The target was a lipoprotein from Bacteroidota, possibly just one domain of it.

Target sequence: MNNINKTIMFFLSFVLFSCNENLSLNEKDVIKYDYLKPFLISNKTDFEGKHNIDTEDFEFSYEVVNTKRVLNEIDEKAKRESWHKRNLNTNTISYSKEIEIFKSELSLVVVNIKILENDNRIYFEIK

Starting minibinder sequence: MEELIRKLREIKKELRELFKEIRKAYKKGKKKLAKAFRKRLKKLYKRYKKVKEKYDASGDSDNDEFEDLALEVEIMKTKIHRLLMRLEA

Predicted complex (target, then binder):
């Protein structure tokens, strides 16, 4: 389904179906969140993103040539920006950091990274 | 410890209720409610911080249920801020 069809389905879903709405995001929509910069590496393809406006869940994913190298690059950048890393399991890495989303107040942001076996796509869930 | 966990569950429930109310206001375009919602969030988060301080001062700083609930409270606070920013935009 292309972006035009997704836009039409979004409009129809809002009128005809439940309030569980997902907006398609491109990279420029995500890059405006400066604190996500370590997770948006330069050598990536086929970026896909979703914003569930009913739950405030953000997700994005992209393809890379070398998953291990990119995960190491992400880890180096995240550590440089003081993100706290936690390995949840072999396929899931969690990063957290207190971010000033609202002035004068720090809020915890959690980024979960999921890698599927034999997959060159990296999946990100922003809590 | 059971008392602290009970307080966190209550705070989490109230945060969930607040999130639902803000979502309704957002869908109706009621931007004027944002200031009142932020005030309620601030009060709930202050209650949470007091519970967290008592937990940190206790000798049982490795309680999994407490830690999971505290993480959920922090995540919900972040989501509420994001939603309030959209309401105010």
């Amino acid at each position: 389904m292309n972006n035009i069809n997704k836009t039409i389905m979004f409009f129809l879903s809002f009128v005809l179906f439940s309030c569980n709405e997902n907006l398609s995001l491109n990279e420029k929509d995500v890059i405006k969140y400066d604190y996500l910069k370590p997770f948006l590496i330069s050598n990536k393809t086929d970026f896909e993103g979703k914003h569930n406006i009913d739950t405030e869940d953000f997700e994005f994913s992209y393809e890379v040539v070398n998953t291990k190298r990119v995960l190491n690059e992400i880890d180096e950048k995240a550590k440089r920006e003081s993100w706290h890393k936690r390995n949840l399991n072999t396929n899931t890495i969690s990063y957290s950091k207190e971010i000033e989303i609202f002035k004068s107040e720090l809020s915890l942001v959690v980024v979960n990274i999921k890698i599927l076996e034999n997959d060159n796509r990296i999946y990100f869930e922003i809590k | 410890m059971e008392e602290l966990i009970r307080k966190l569950r209550e705070i989490k429930k109230e945060l969930r209720e607040l999130f639902k109310e803000i979502r309704k206001a957002y869908k109706k375009g009621k931007k004027k409610l944002a200031k009142a919602f932020r005030k309620r969030l601030k009060k709930l988060y202050k209650r949470y911080k007091k519970v967290k301080e008592k937990y940190d001062a206790s000798g049982d700083s490795d309680n999994d249920e407490f830690e999971d609930l505290a993480l959920e409270v922090e995540i919900m606070k972040t989501k509420i801020h994001r939603l309030l920013m959209r309401l105010e935009a």

All structures and binding changes described here were predicted by a computational model, and none was observed in an experiment.

The first step, T78R in binder helix 3, made the design much less likely to bind, by the model. T78 had rested against target L108 and hydrogen-bonded to its backbone, whereas with arginine no reliable placement of the binder emerged. A short hydroxyl-bearing side chain suits close approach to a target strand, and arginine was probably too long. The starting design remained the parent sequence, the best so far and the basis for the next step.

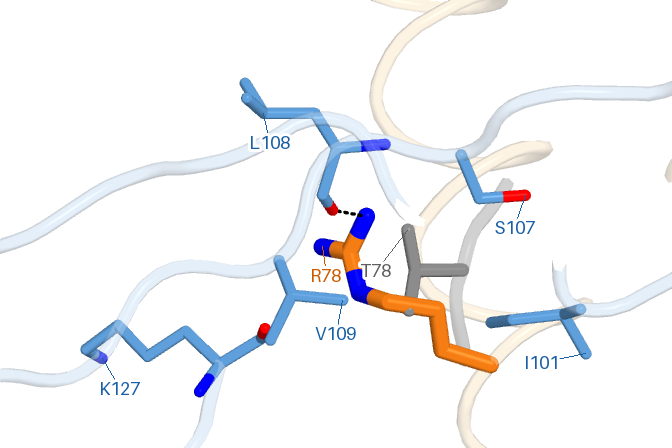
T78R near target S107, L108 and V109, with the old side chain in gray, the new one in orange and target residues in blue. Dashes in these pictures mark polar contacts in a single prediction; the text follows the consensus of the predictions, so the two can differ.

With K79Y, predicted binding also became far less likely. The lysine, on the same helix, had lain against target E56 and formed a salt bridge with target D57. The tyrosine variant gave no trustworthy complex to inspect, but a bulky, neutral ring was plausibly a poor substitute for a flexible positive charge beside two acids.

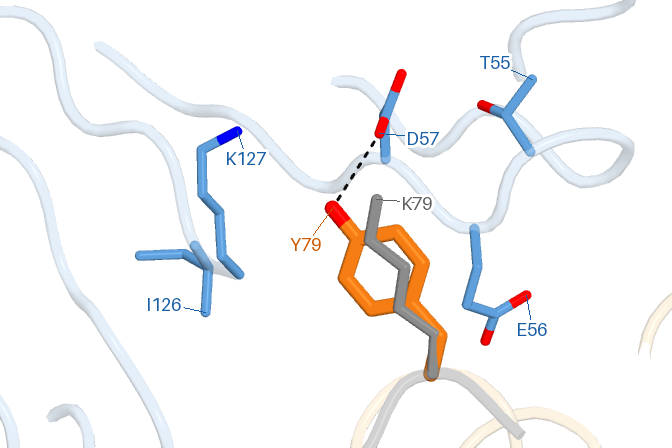
K79Y with target T55, E56 and D57.

K27E, in helix 1, lowered the modelled likelihood of binding. K27 had paired with target D54, while the glutamate made no lasting contact with the target. Binder R23 picked up a salt bridge to D54, but this apparently did not compensate for reversing a charge near that aspartate.

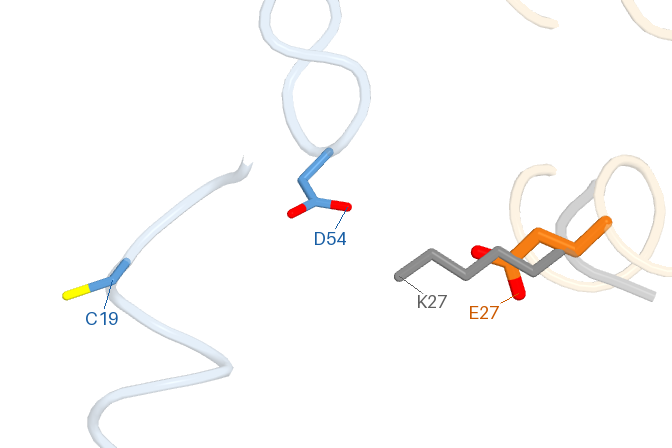
K27E with target C19 and D54.

Y45H, in helix 2, left the design less likely to bind in the model. The tyrosine had only grazed target E105, whereas histidine pressed against it and formed a hydrogen bond. Binder L41 also reached target F102, but binder K77 lost its salt bridge to E105. With gains as well as a loss, the contacts offered no clear explanation.

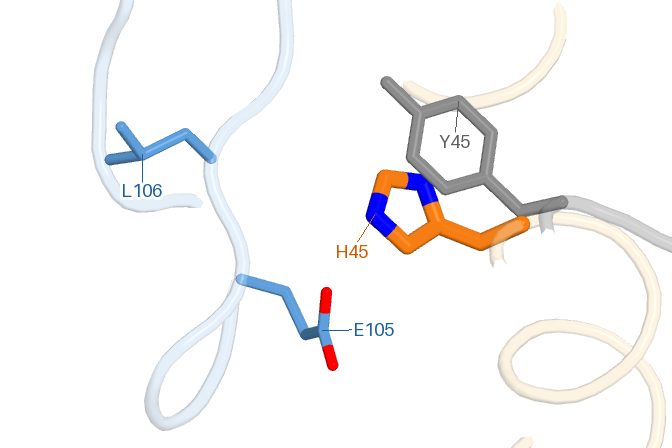
Y45H with target E105 and L106.

The next step combined L83H and R86Y near the end of helix 3, and the model rated binding much less likely. H83 touched target E56 as the leucine had. Y86 stayed against target I53 and E56, but gave up the arginine's contact with target H51 and its hydrogen bond to the I53 backbone, and the salt bridge to E56 became a hydrogen bond. Binder F19 also came away from target D54 and E56. Two new rings may have fitted poorly here, though neither could be blamed alone.

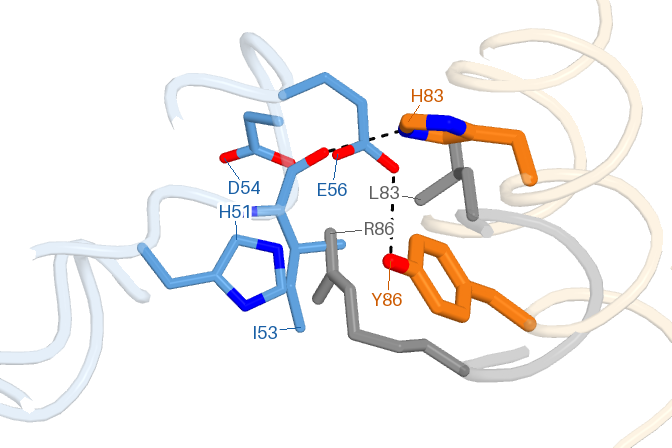
L83H and R86Y with target H51, I53, D54 and E56.

M85K and E88L together made the design more likely to bind, by the model. M85 had leaned on target I101, and the lysine only brushed I101 and F102. E88 had made no sustained contact, but leucine settled against F102, a natural partner for a nonpolar side chain. Binder R38 and K42 gained salt bridges to target E105 as K77 lost its own. Better cover of F102 and a more positive binder could both have helped. Both substitutions entered the parent sequence.

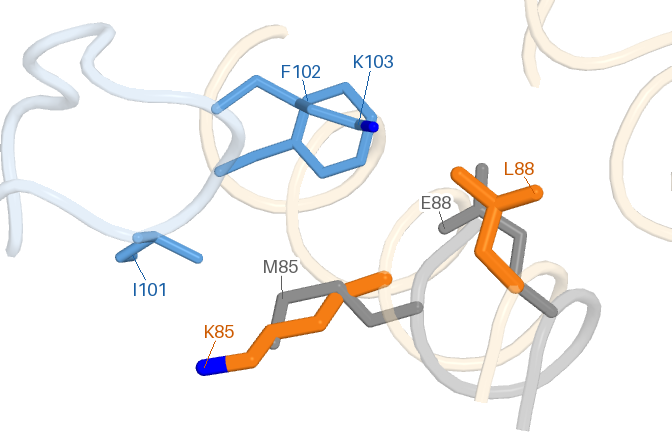
M85K and E88L with target I101, F102 and K103.

R86L raised the predicted likelihood of binding again. The arginine had contacted target H51 and paired with E56, while leucine only skimmed H51 and I53. Helix 1 filled in, with binder R16 forming a salt bridge to E56 and R23 lying against target I53 and hydrogen-bonding to its backbone, although F19 and K79 lost some contacts. The smaller residue may have let helix 1 settle more favorably, so the salt bridge from position 86 proved dispensable. L86 was carried forward.

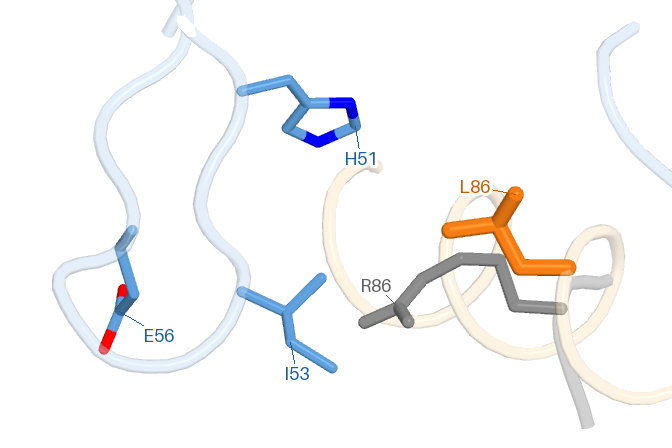
R86L with target H51, I53 and E56.

After R38W, in helix 2, the design was far less likely to bind according to the model. R38 had touched target F102 and K103, hydrogen-bonded to the K103 backbone and formed a salt bridge with E105. Tryptophan touched all three residues, but its only polar link was a hydrogen bond to E105. Further away, binder Y26 left target I53 and binder R82 left target F58. The lost charge and the rigid bulk were both plausible causes.

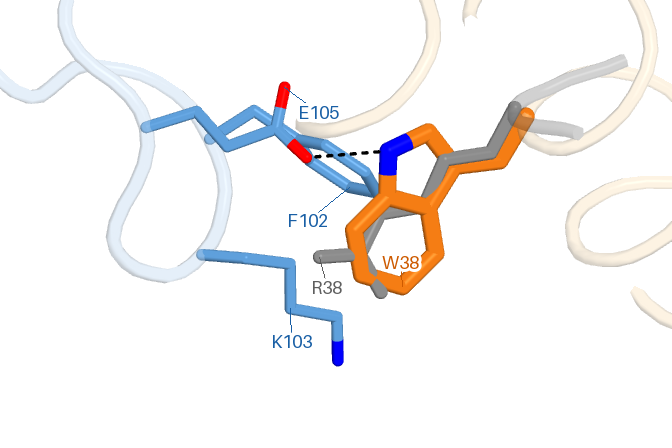
R38W with target F102, K103 and E105.

Pairing R82M with L84V sharply reduced the computed likelihood of binding. R82 had lain against target F58 and I101 and hydrogen-bonded to the backbone of the target's C-terminal K127. Methionine cannot donate that bond, and it contacted target Y35 and I101 as the binder shifted position. V84 kept the leucine's contact with target F102, but binder R16 and R23 lost polar links. The contacts pointed toward position 82, without separating the two substitutions.

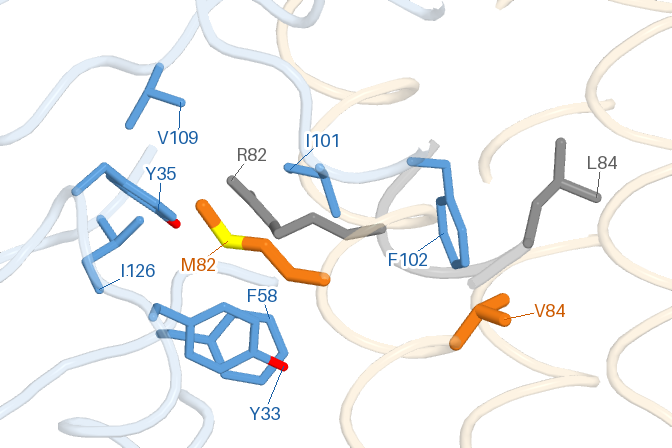
R82M and L84V with target Y35, F58, I101 and F102.

H81N, in helix 3, produced a design that the model found more likely to bind. Histidine had touched target I101, F102 and E105 and hydrogen-bonded to S107. Asparagine kept the I101 and F102 contacts and hydrogen-bonded to both E105 and S107. Binder K77 regained its salt bridge to E105 while K42 lost its own, and binder T78 reached target V109. The compact amide probably fitted this partly polar spot better than the ring. N81 joined the parent sequence.

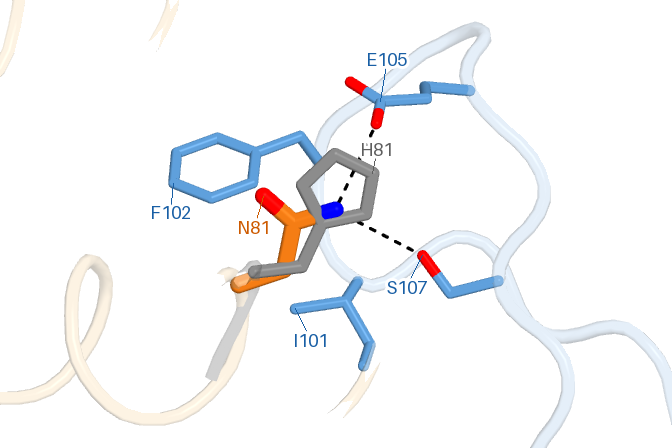
H81N with target I101, F102, E105 and S107.

R16N with L88Y made binding much less likely in the prediction. The short, neutral N16 lost the arginine's salt bridge to target E56 and found no other stable partner. Y88 still lay against target F102, so the larger ring added no new partner, while binder T78, R82 and L83 lost contact with target V109, F58 and I53, respectively. Either substitution could have unsettled the fit.

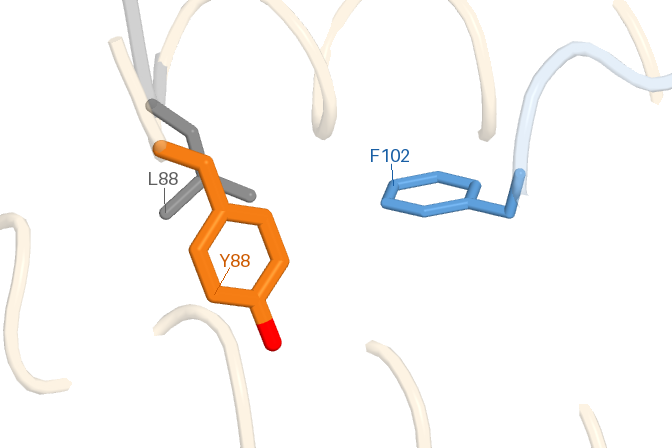
L88Y with target F102.

R16D and R23Y, both in helix 1, gave a design less likely to bind, by the model. D16 made no lasting contact in place of the salt bridge to target E56. Y23 stayed against target I53 and D54 and hydrogen-bonded to target E21, but lost the arginine's bonds to the I53 and D54 backbone and its salt bridge to D54. Binder K27 lost its D54 pairing too. Removing positive charge from opposite this acidic stretch probably hurt, though the share of each substitution was unknown.

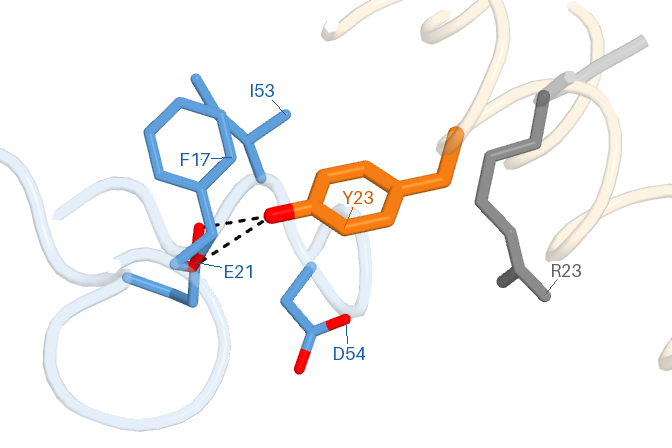
R23Y with target E21, I53 and D54.

R23N alone also reduced the modelled likelihood of binding. Asparagine made only glancing contact with target I53 and D54, where arginine had supplied packing, backbone hydrogen bonds and a salt bridge. Together with the tyrosine variant, this suggested that the position needed both reach and positive charge.

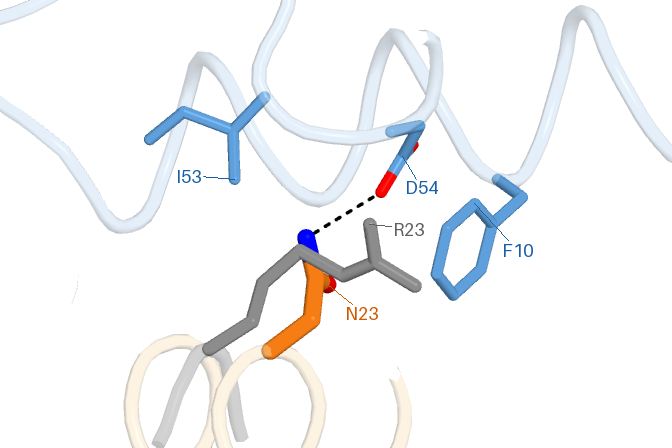
R23N with target F10, I53 and D54.

With R82Y, the model judged the design far less likely to bind. Tyrosine gave up target F58 and the K127 backbone, instead lying against target Y33, Y35, I99 and I101 and hydrogen-bonding to D34. The binder moved, and its R23 lost hold of target D54. As in the methionine variant, new nonpolar contacts came with a displaced binder, suggesting that R82 helped fix the orientation of the whole interface.

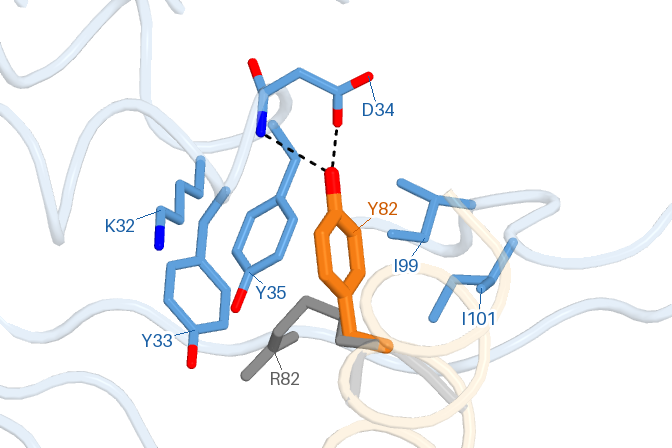
R82Y with target Y33, D34, Y35, I99 and I101, with the old binder overlaid on the new pose.

E74A combined with the reversal N81H left predicted binding less likely. Alanine still touched target L108, and histidine kept the asparagine's hydrogen bonds to target E105 and S107. However, binder K77 lost its contact and salt bridge with E105, which paired with binder K42 again. This mirrored the H81N step and hinted that histidine hindered K77, although E74A may also have contributed.

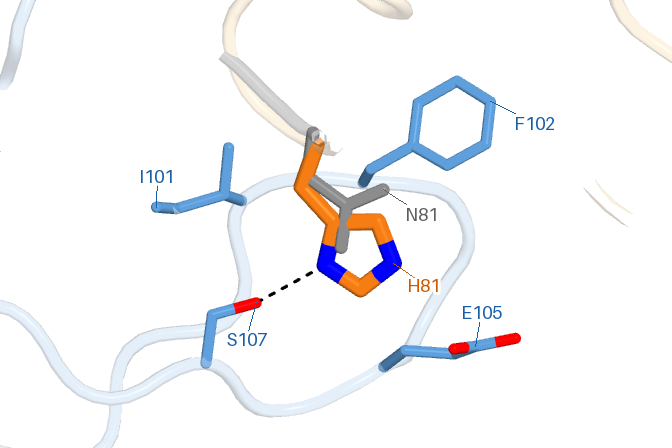
N81H with target I101, F102, E105 and S107.

I22V, in helix 1, left the design about as likely to bind as before in the model. Neither side chain had a persistent target contact. A few contacts elsewhere dropped out, including binder T78 with target V109, so not every small rearrangement mattered. The parent sequence kept I22.

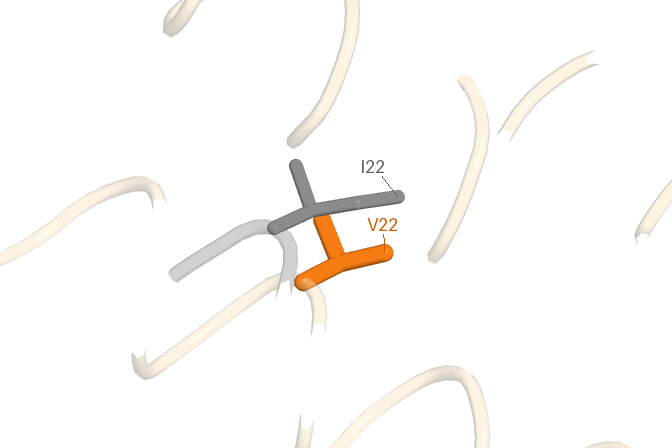
I22V, with no target residue close enough to be drawn.

R38L together with K77Q lowered the computed likelihood of binding. L38 kept the contact with target F102 but could not form a salt bridge with E105. Q77 only grazed target residues E105 to L108, losing the lysine's salt bridge to E105 and its hydrogen bond to the L106 backbone. Binder N81 lost its bond to E105 as well. Stripping that glutamate of its partners was the likely cost, though it could not be assigned to one substitution.

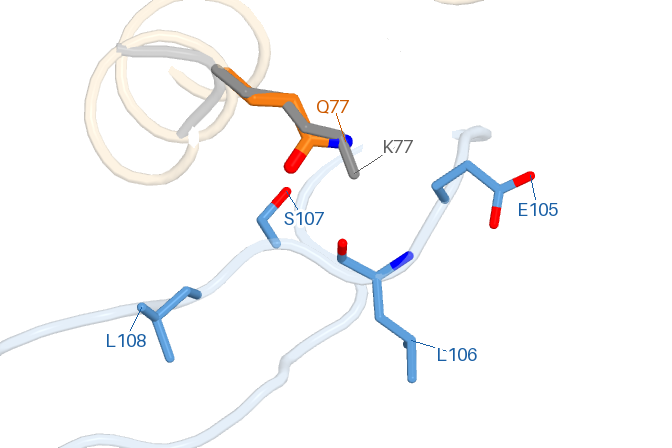
K77Q with target E105, L106, S107 and L108.

R16K and Y26N, both in helix 1, made the design much less likely to bind, by the model. Lysine retained the positive charge but not the salt bridge to target E56, perhaps because it is shorter than arginine. N26 lost the tyrosine's contact with target I53. Binder R23 also slipped off I53, and binder K27 and K77 lost salt bridges. Reduced cover of the nonpolar I53 and the missing E56 pairing may both have mattered.

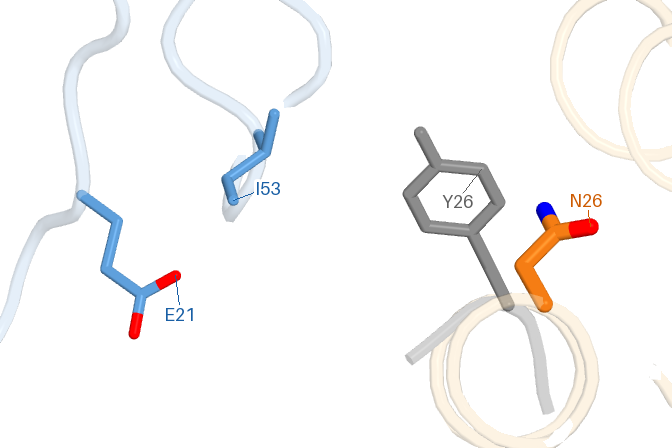
Y26N with target E21 and I53.

The best design overall carried H81N, M85K, R86L and E88L, and the model rated it far more likely to bind than the start, with a confidently predicted interface.

Final sequence: MEELIRKLREIKKELRELFKEIRKAYKKGKKKLAKAFRKRLKKLYKRYKKVKEKYDASGDSDNDEFEDLALEVEIMKTKINRLLKLLLA

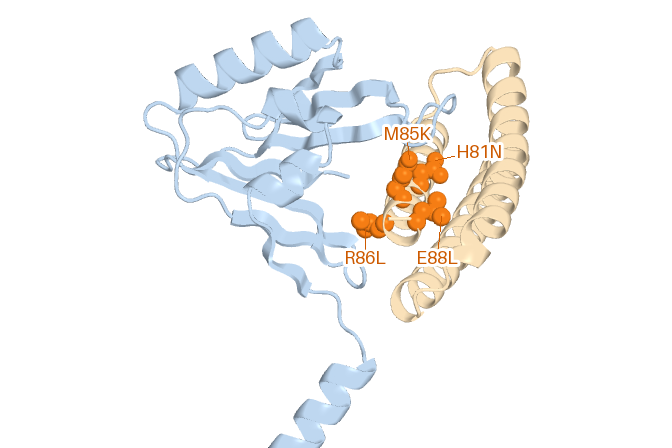
The final complex, with the target in pale blue, the binder in pale orange and the side chains that differ from the start as orange spheres.

For this target, the predictions favored positive side chains facing its acidic residues: binder R23 and K27 at target D54, R16 and K79 at E56, and R38 and K77 at E105. Along helix 3, they favored a small hydrogen-bonding T78 against the target L108 backbone, a compact amide at 81 for target E105 and S107, and arginine at 82 to reach target F58 and the K127 backbone.

The preferred design also covered the target's nonpolar residues, with binder L84, L88 and the stem of K85 against F102, and binder Y26 and L83 against I53. Leucine was favored over arginine at 86. Positions 16, 26, 74, 77, 83, 84, 85 and 88 were changed only in pairs, so their individual preferences were less certain.

The predictions argued against removing or reversing the positive charges that paired with those acids, lengthening T78 to arginine, or placing large aromatic rings at 38, 79 or 82, even where a ring made new contacts.